Interviewer: The target is a DUF167 domain-containing protein from Elusimicrobiota, possibly just one domain of it: MGQYIKVKVHAGEKKNRFEQLAPDRFEIWVKAPAQEGRANQAVREVLAQALGVPPEQLSLVKGVTSPSKLFLKRG

The starting binder is a nanobody, numbered sequentially along its chain: QVQLQESGGGLVQAGGSLRLSCAASGTIFSLLPVGWYRQAPGKERELVAGITSGGDTLYADSVKSRFTISRDNAKNTVYLQMNSLKPEDTAVYYCAAFYSRGSREMYWGQGTQVTVSS

This is the structural model for those sequences.
């Protein structure tokens, strides 16, 4: 059973935080900079904590270089 | 194996404060991302506050500025200080830790009830 989760990302922020706007829609702020996938790793960890699942259950499907990202939650 | 035990829950009037504790055995919290989650009747479990693998704190918008997560490595204990409590904060509160070195497991405590009366 997989679920797609939409995330709007703000990189290079002063603090990590998140807001859940719908069961499948989040806005996430991370300290990590946007460059070289560092924001993507930070976003995955924040989303995983927010959902209460291991990060290994989350795959970035779309938006590798975009602030608008799509994750697939497996399991 | 990790065993987590929450304490500090109870009944409190709106505007009051509680401090939850999560004690760990079998591992040291300083090595793990940790979080406090809550589940109200009829609702899904949600993150309240966490400490990330990089040591940064994370809060749900509904509790920011009112709740503070902290960790005491000497006591292997994670705390949730809850101030300015509201009836909407009524829930069972769980602590959880994530062991990420090749593991896909979350370790959960049994939960402690927090009830905030008006």
């Amino acid at each position: 059973m997989g679920q797609y989760i939409k995330v709007k990302v703000h990189a290079g922020e002063k603090k990590n935080r998140f807001e859940q706007l719908a069961p499948d829609r989040f806005e996430i702020w991370v300290k990590a900079p946007a460059q070289e996938g560092r924001a993507n790793q930070a976003v995955r960890e924040v989303l995983a904590q927010a959902l209460g699942v291991p990060p290994e259950q989350l795959s970035l499907v779309k938006g590798v270089t975009s602030p608008s990202k799509l994750f697939l939650k497996r399991g | 194996q990790v065993q987590l035990q929450e304490s500090g829950g109870g009944l409190v009037q709106a505007g009051g404060s509680l401090r939850l504790s999560c004690a760990a055995s079998g591992t040291i919290f300083s090595l793990l991302p940790v979080g406090w989650y809550r589940q109200a009747p009829g609702k899904e479990r949600e993150l309240v506050a966490g400490i990330t693998s990089g040591g940064d704190t994370l809060y749900a918008d509904s509790v920011k500025s009112r709740f503070t997560i902290s960790r005491d490595n000497a006591k292997n204990t994670v705390y949730l200080q809850m101030n300015s409590l509201k009836p909407e904060d009524t829930a069972v509160y769980y602590c959880a830790a994530f062991y990420s070195r090749g593991s896909r497991e979350m370790y959960w405590g049994q939960g402690t009830q927090v009830t905030v009366s008006s």

Where do they meet?

Designer: On the target's helical residues Glu45, Val46 and Gln49, strand residues Arg17 and Phe18, Lys31, and the stretch from Gly52 to Glu56. The nanobody uses both CDR loops and framework. All structures and outcomes here are model predictions, not measurements.

Interviewer: The first step changes the binder's valine 34 to alanine, leucine 58 to valine and arginine 104 to asparagine. What happens?

Designer: Computed binding goes down sharply, with no reliable pose. Leu58 in CDR2 normally lies against target Asn16, Arg17, Phe18 and Val46. Valine may be too short, but the three substitutions cannot be separated.

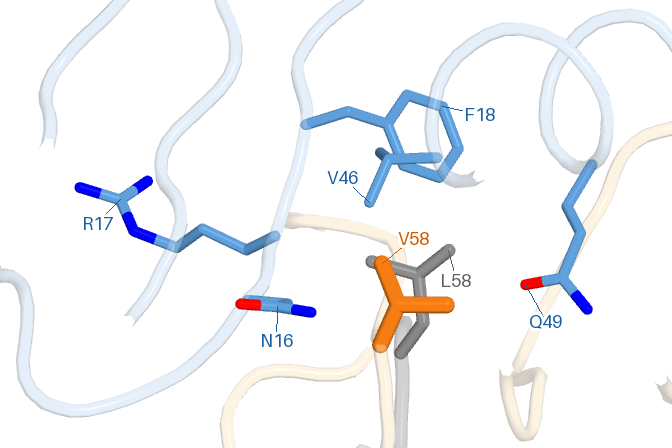
Leucine 58 to valine near target Phe18 and Val46, with the old side chain gray, the new orange and the target blue. These views use one predicted model apiece and draw its polar contacts as dashes; the text goes by what most predictions agree on, which may be fewer bonds.

Interviewer: And valine 34 to alanine with phenylalanine 98 to tyrosine and arginine 104 to lysine?

Designer: Predicted binding is improved, making this the parent sequence. In CDR3, Tyr98 keeps the ring's contact with target Pro54 and Pro55 and adds a hydrogen bond to target Glu56, which Lys104 only grazes. Ala34 retains its backbone bond to target Gln49. The new hydroxyl may help, though no substitution is isolated.

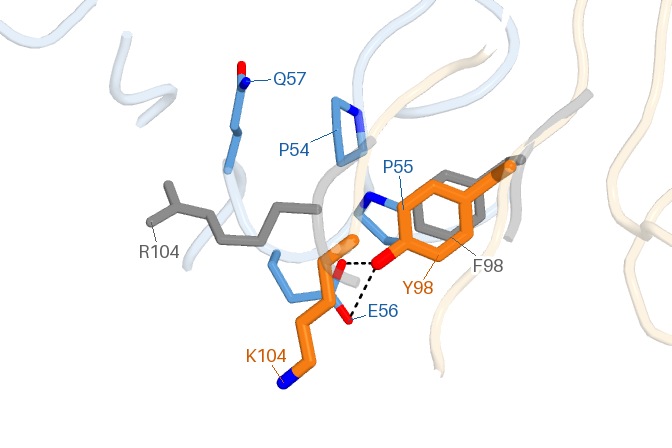
Phenylalanine 98 to tyrosine and arginine 104 to lysine beside target Pro54 to Gln57.

Interviewer: Isoleucine 51 to asparagine, leucine 58 to methionine and methionine 106 to histidine?

Designer: Predicted binding is much weaker, and the placement is uncertain. The parent's Ile51 backbone bonds to target Gln49, while Met106 covers target Gly52, Val53 and Pro54. Polar replacements may suit these hydrophobic positions poorly.

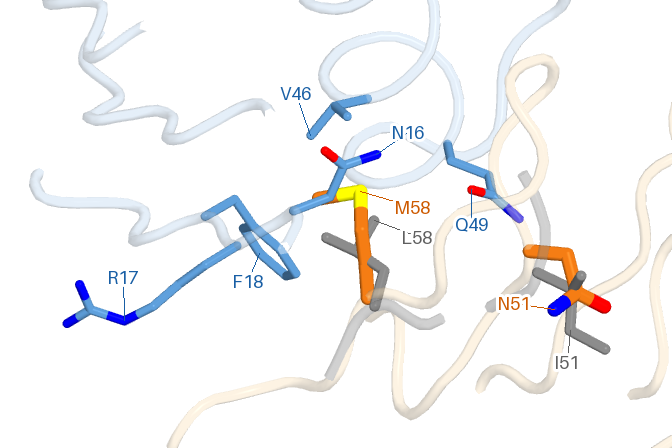
Leucine 58 to methionine and isoleucine 51 to asparagine, overlaid on the parent pose near target Phe18 and Gln49.

Interviewer: What about glycine 50 to leucine, serine 53 to aspartate and threonine 57 to arginine, all in CDR2?

Designer: That is far inferior by the score, with no dependable complex. Ser53 hydrogen-bonds to target Glu45 in the parent, so aspartate could bring repulsion. Added bulk at the other two positions, both lightly touching the target, might also matter.

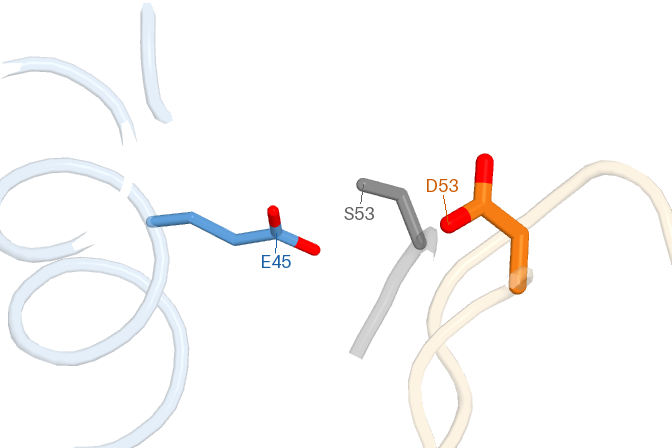
Serine 53 to aspartate, overlaid on the parent pose by target Glu45.

Interviewer: Alanine 34 to tyrosine, tyrosine 98 to tryptophan and lysine 104 to leucine?

Designer: Computed binding drops steeply, and no convincing pose emerges. Tryptophan removes the hydroxyl facing target Glu56, and two larger rings could crowd the interface, but the cause is unresolved.

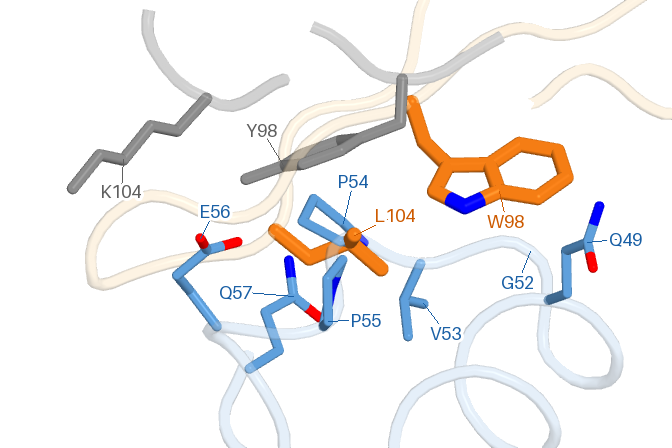
Tyrosine 98 to tryptophan and lysine 104 to leucine, overlaid on the parent pose near target Pro54 to Glu56.

Interviewer: Aspartate 56 to arginine alone?

Designer: It is expected to be a far weaker binder, without a trustworthy pose. Asp56 in CDR2 forms a salt bridge with target Lys31. Arginine presumably turns that attraction into repulsion.

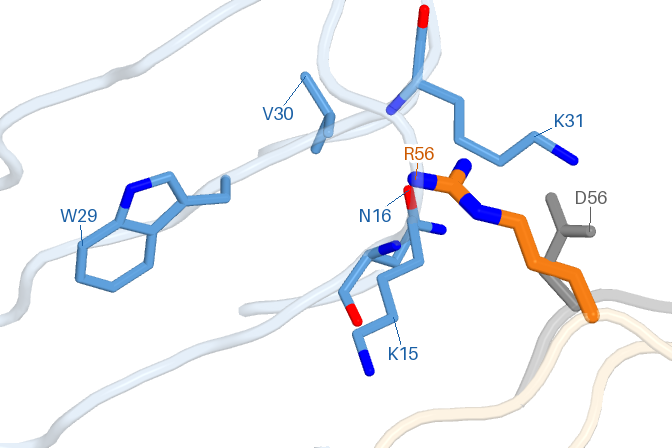
Aspartate 56 to arginine, overlaid on the parent pose near target Asn16 and Lys31.

Interviewer: And aspartate 56 to glutamate?

Designer: Predicted binding is reduced. The salt bridge survives, but close packing against target Lys31 goes, as does binder Pro33's contact with target Gln49. Length apparently matters alongside charge.

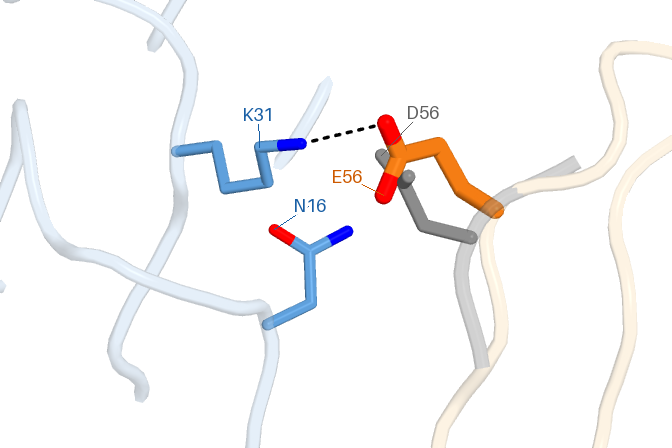
Aspartate 56 to glutamate beside target Asn16 and Lys31.

Interviewer: What does proline 33 to threonine do in CDR1?

Designer: Computed binding goes up, and this becomes the parent sequence. Thr33 rests against target Gln49, as proline does. Yet binder residues 34 and 51 lose backbone hydrogen bonds to that glutamine, and Ser53 loses one to target Glu45. The contacts don't explain the gain.

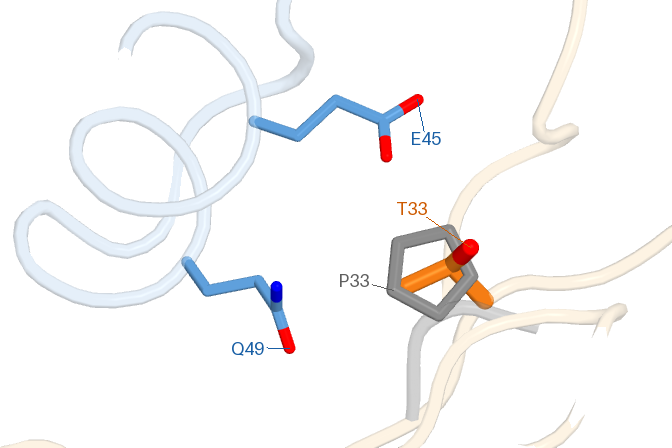
Proline 33 to threonine near target Glu45 and Gln49.

Interviewer: Next, aspartate 56 to glutamine, leucine 58 to asparagine and serine 103 to tryptophan?

Designer: Predicted binding is greatly reduced, leaving the docking uncertain. Glutamine cannot form the salt bridge, asparagine puts a polar group where leucine meets target Phe18 and Val46, and tryptophan adds bulk near target Pro54. Any could contribute.

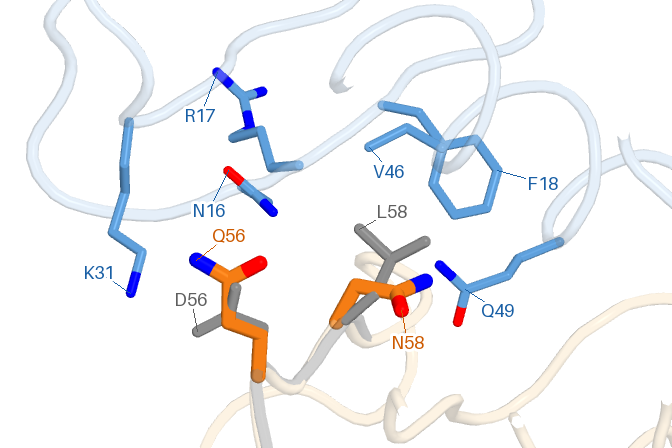
Leucine 58 to asparagine and aspartate 56 to glutamine, overlaid on the parent pose near target Phe18, Lys31 and Val46.

Interviewer: Alanine 34 to methionine?

Designer: Predicted binding is essentially unchanged, so the parent stays. Neither residue makes lasting contact with the target. Binder Tyr98 gains contact with target Glu45, without evident benefit.

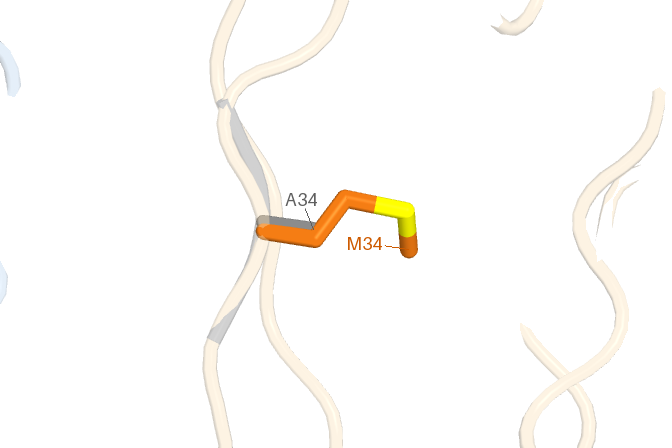
Alanine 34 to methionine, with no target residue close enough to draw.

Interviewer: Tyrosine 98 to serine?

Designer: Computed binding goes down. Serine still meets target Pro54 but loses Pro55, and binder Lys104's new contact with target Glu56 does not compensate. A broad ring probably covers the two prolines better.

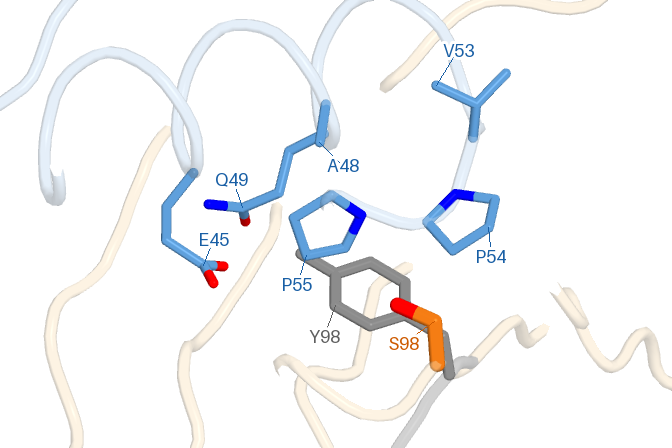
Tyrosine 98 to serine near target Gln49, Pro54 and Pro55.

Interviewer: How about threonine 57 to isoleucine, leucine 58 to methionine and tyrosine 59 to aspartate?

Designer: This is expected to be a much weaker binder. Met58 keeps all of leucine's partners, Ile57 brushes target Asn16, and position 59 loses a faint contact with target Phe18. Such small shifts hardly explain the drop; losing Tyr59 might unsettle the nanobody itself.

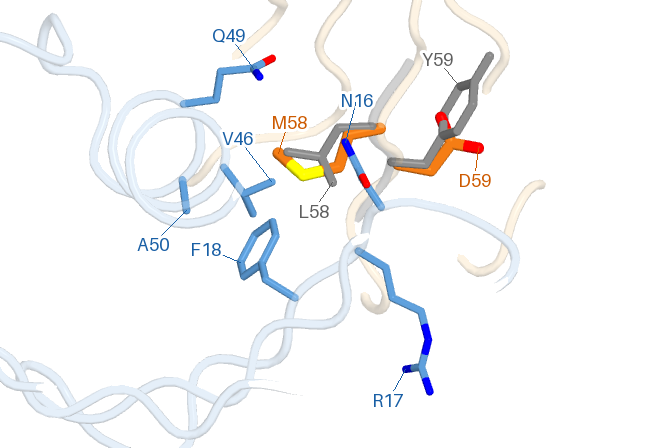
Leucine 58 to methionine and tyrosine 59 to aspartate near target Arg17, Phe18 and Val46.

Interviewer: Isoleucine 28 to aspartate, threonine 57 to proline and serine 103 to glycine?

Designer: The variant is superior by the score and takes over as the parent sequence. Positions 28 and 57 have no persistent target contact before or after, and Gly103, like serine, only skims target Pro54 and Glu56. However, binder Asp56 gains a hydrogen bond to target Asn16. The neighbouring proline might steady it, though credit belongs to the set.

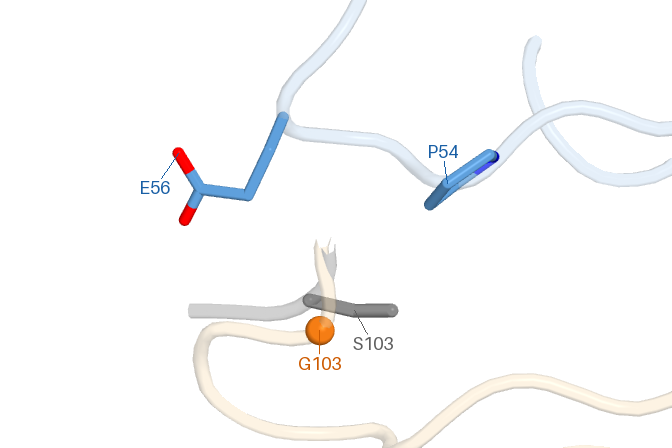
Serine 103 to glycine near target Pro54 and Glu56.

Interviewer: Isoleucine 51 to glycine, aspartate 56 to serine and glutamate 105 to arginine?

Designer: Predicted binding is weaker. Ser56 loses both the bond to target Asn16 and the bridge to target Lys31, a plausible cause. Positions 51 and 105 remain marginal contacts, while binder Thr33 loses its packing against target Gln49.

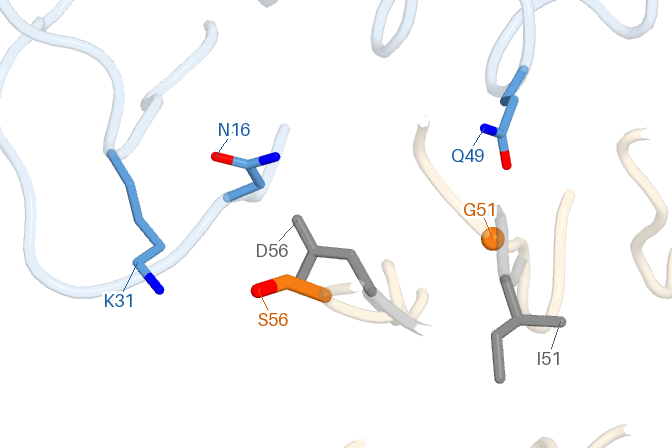
Aspartate 56 to serine and isoleucine 51 to glycine near target Asn16, Lys31 and Gln49.

Interviewer: Glycine 102 to leucine?

Designer: Computed binding stays about level, and the parent is kept. Either residue only grazes target Glu56, so this CDR3 position seems to have room but little to grip.

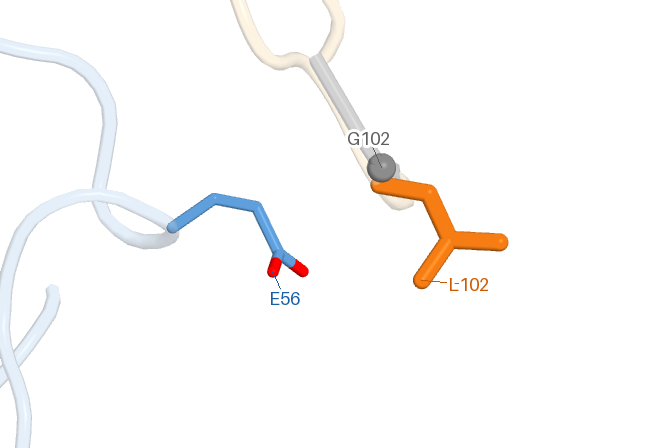
Glycine 102 to leucine near target Glu56.

Interviewer: Aspartate 56 to tryptophan?

Designer: Computed binding falls a long way. The large, uncharged ring gives up both polar links, to target Asn16 and Lys31, and finds no stable partner. A new hydrogen bond from binder Tyr98 to target Glu45 does not make up for that.

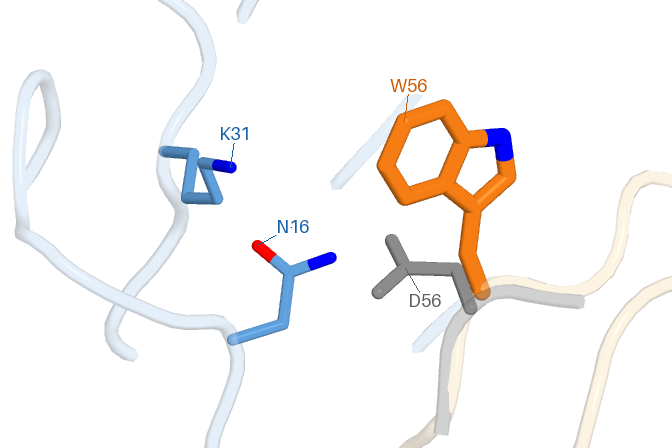
Aspartate 56 to tryptophan near target Asn16 and Lys31.

Interviewer: And aspartate 56 to asparagine, tyrosine 98 to histidine and glycine 103 to leucine?

Designer: Predicted binding is far weaker, with no credible pose. Asparagine has aspartate's size without its charge, histidine offers less surface to target Gln49, Pro54 and Pro55, and leucine enlarges a peripheral position. Their shares are unknown.

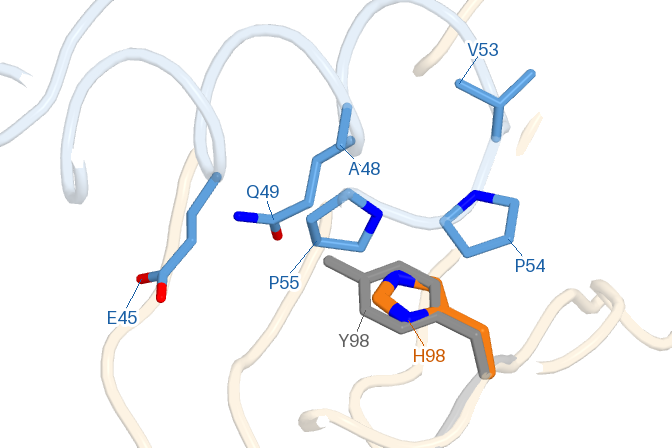
Tyrosine 98 to histidine, overlaid on the parent pose near target Gln49, Pro54 and Pro55.

Interviewer: Which design comes out best overall?

Designer: The one carrying Asp28, Thr33, Ala34, Pro57, Tyr98, Gly103 and Lys104. Its predicted binding is much stronger than the start's, with a confidently modelled interface: QVQLQESGGGLVQAGGSLRLSCAASGTDFSLLTAGWYRQAPGKERELVAGITSGGDPLYADSVKSRFTISRDNAKNTVYLQMNSLKPEDTAVYYCAAYYSRGGKEMYWGQGTQVTVSS

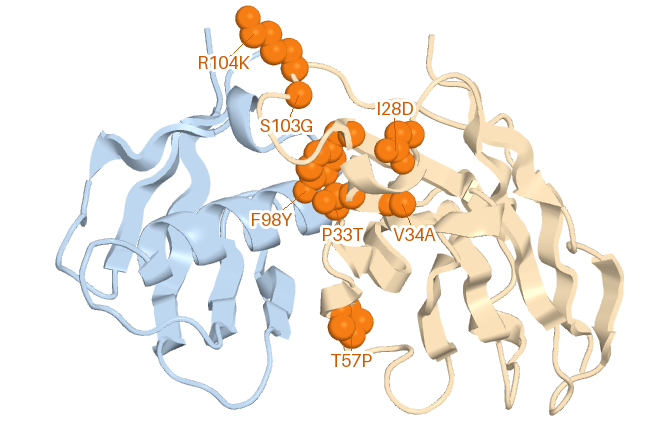
The final complex, with the target pale blue, the binder pale orange and side chains differing from the start as orange spheres.

Interviewer: So what does this target want from a binder?

Designer: The predictions favor a short acidic side chain at binder position 56, meeting target Lys31 and Asn16, and a ring such as tyrosine at 98 over the target's prolines. At 33 they prefer threonine to proline, beside target Gln49.

Leu58 and framework Leu47 cover target Phe18, and Met106 lies on target Gly52 and Val53. Framework Tyr37 bonds to the target's Gln49 backbone, and Asp61 pairs with target Arg17. These seem worth keeping, although none is tested alone.

Binder positions 34 and 102 tolerate methionine and leucine respectively, without gain. The predictions argue against lengthening, neutralizing or reversing the acid at 56, and against shrinking 98 to serine. Replacing Leu58 also deserves caution, since every combination that does so fares far worse.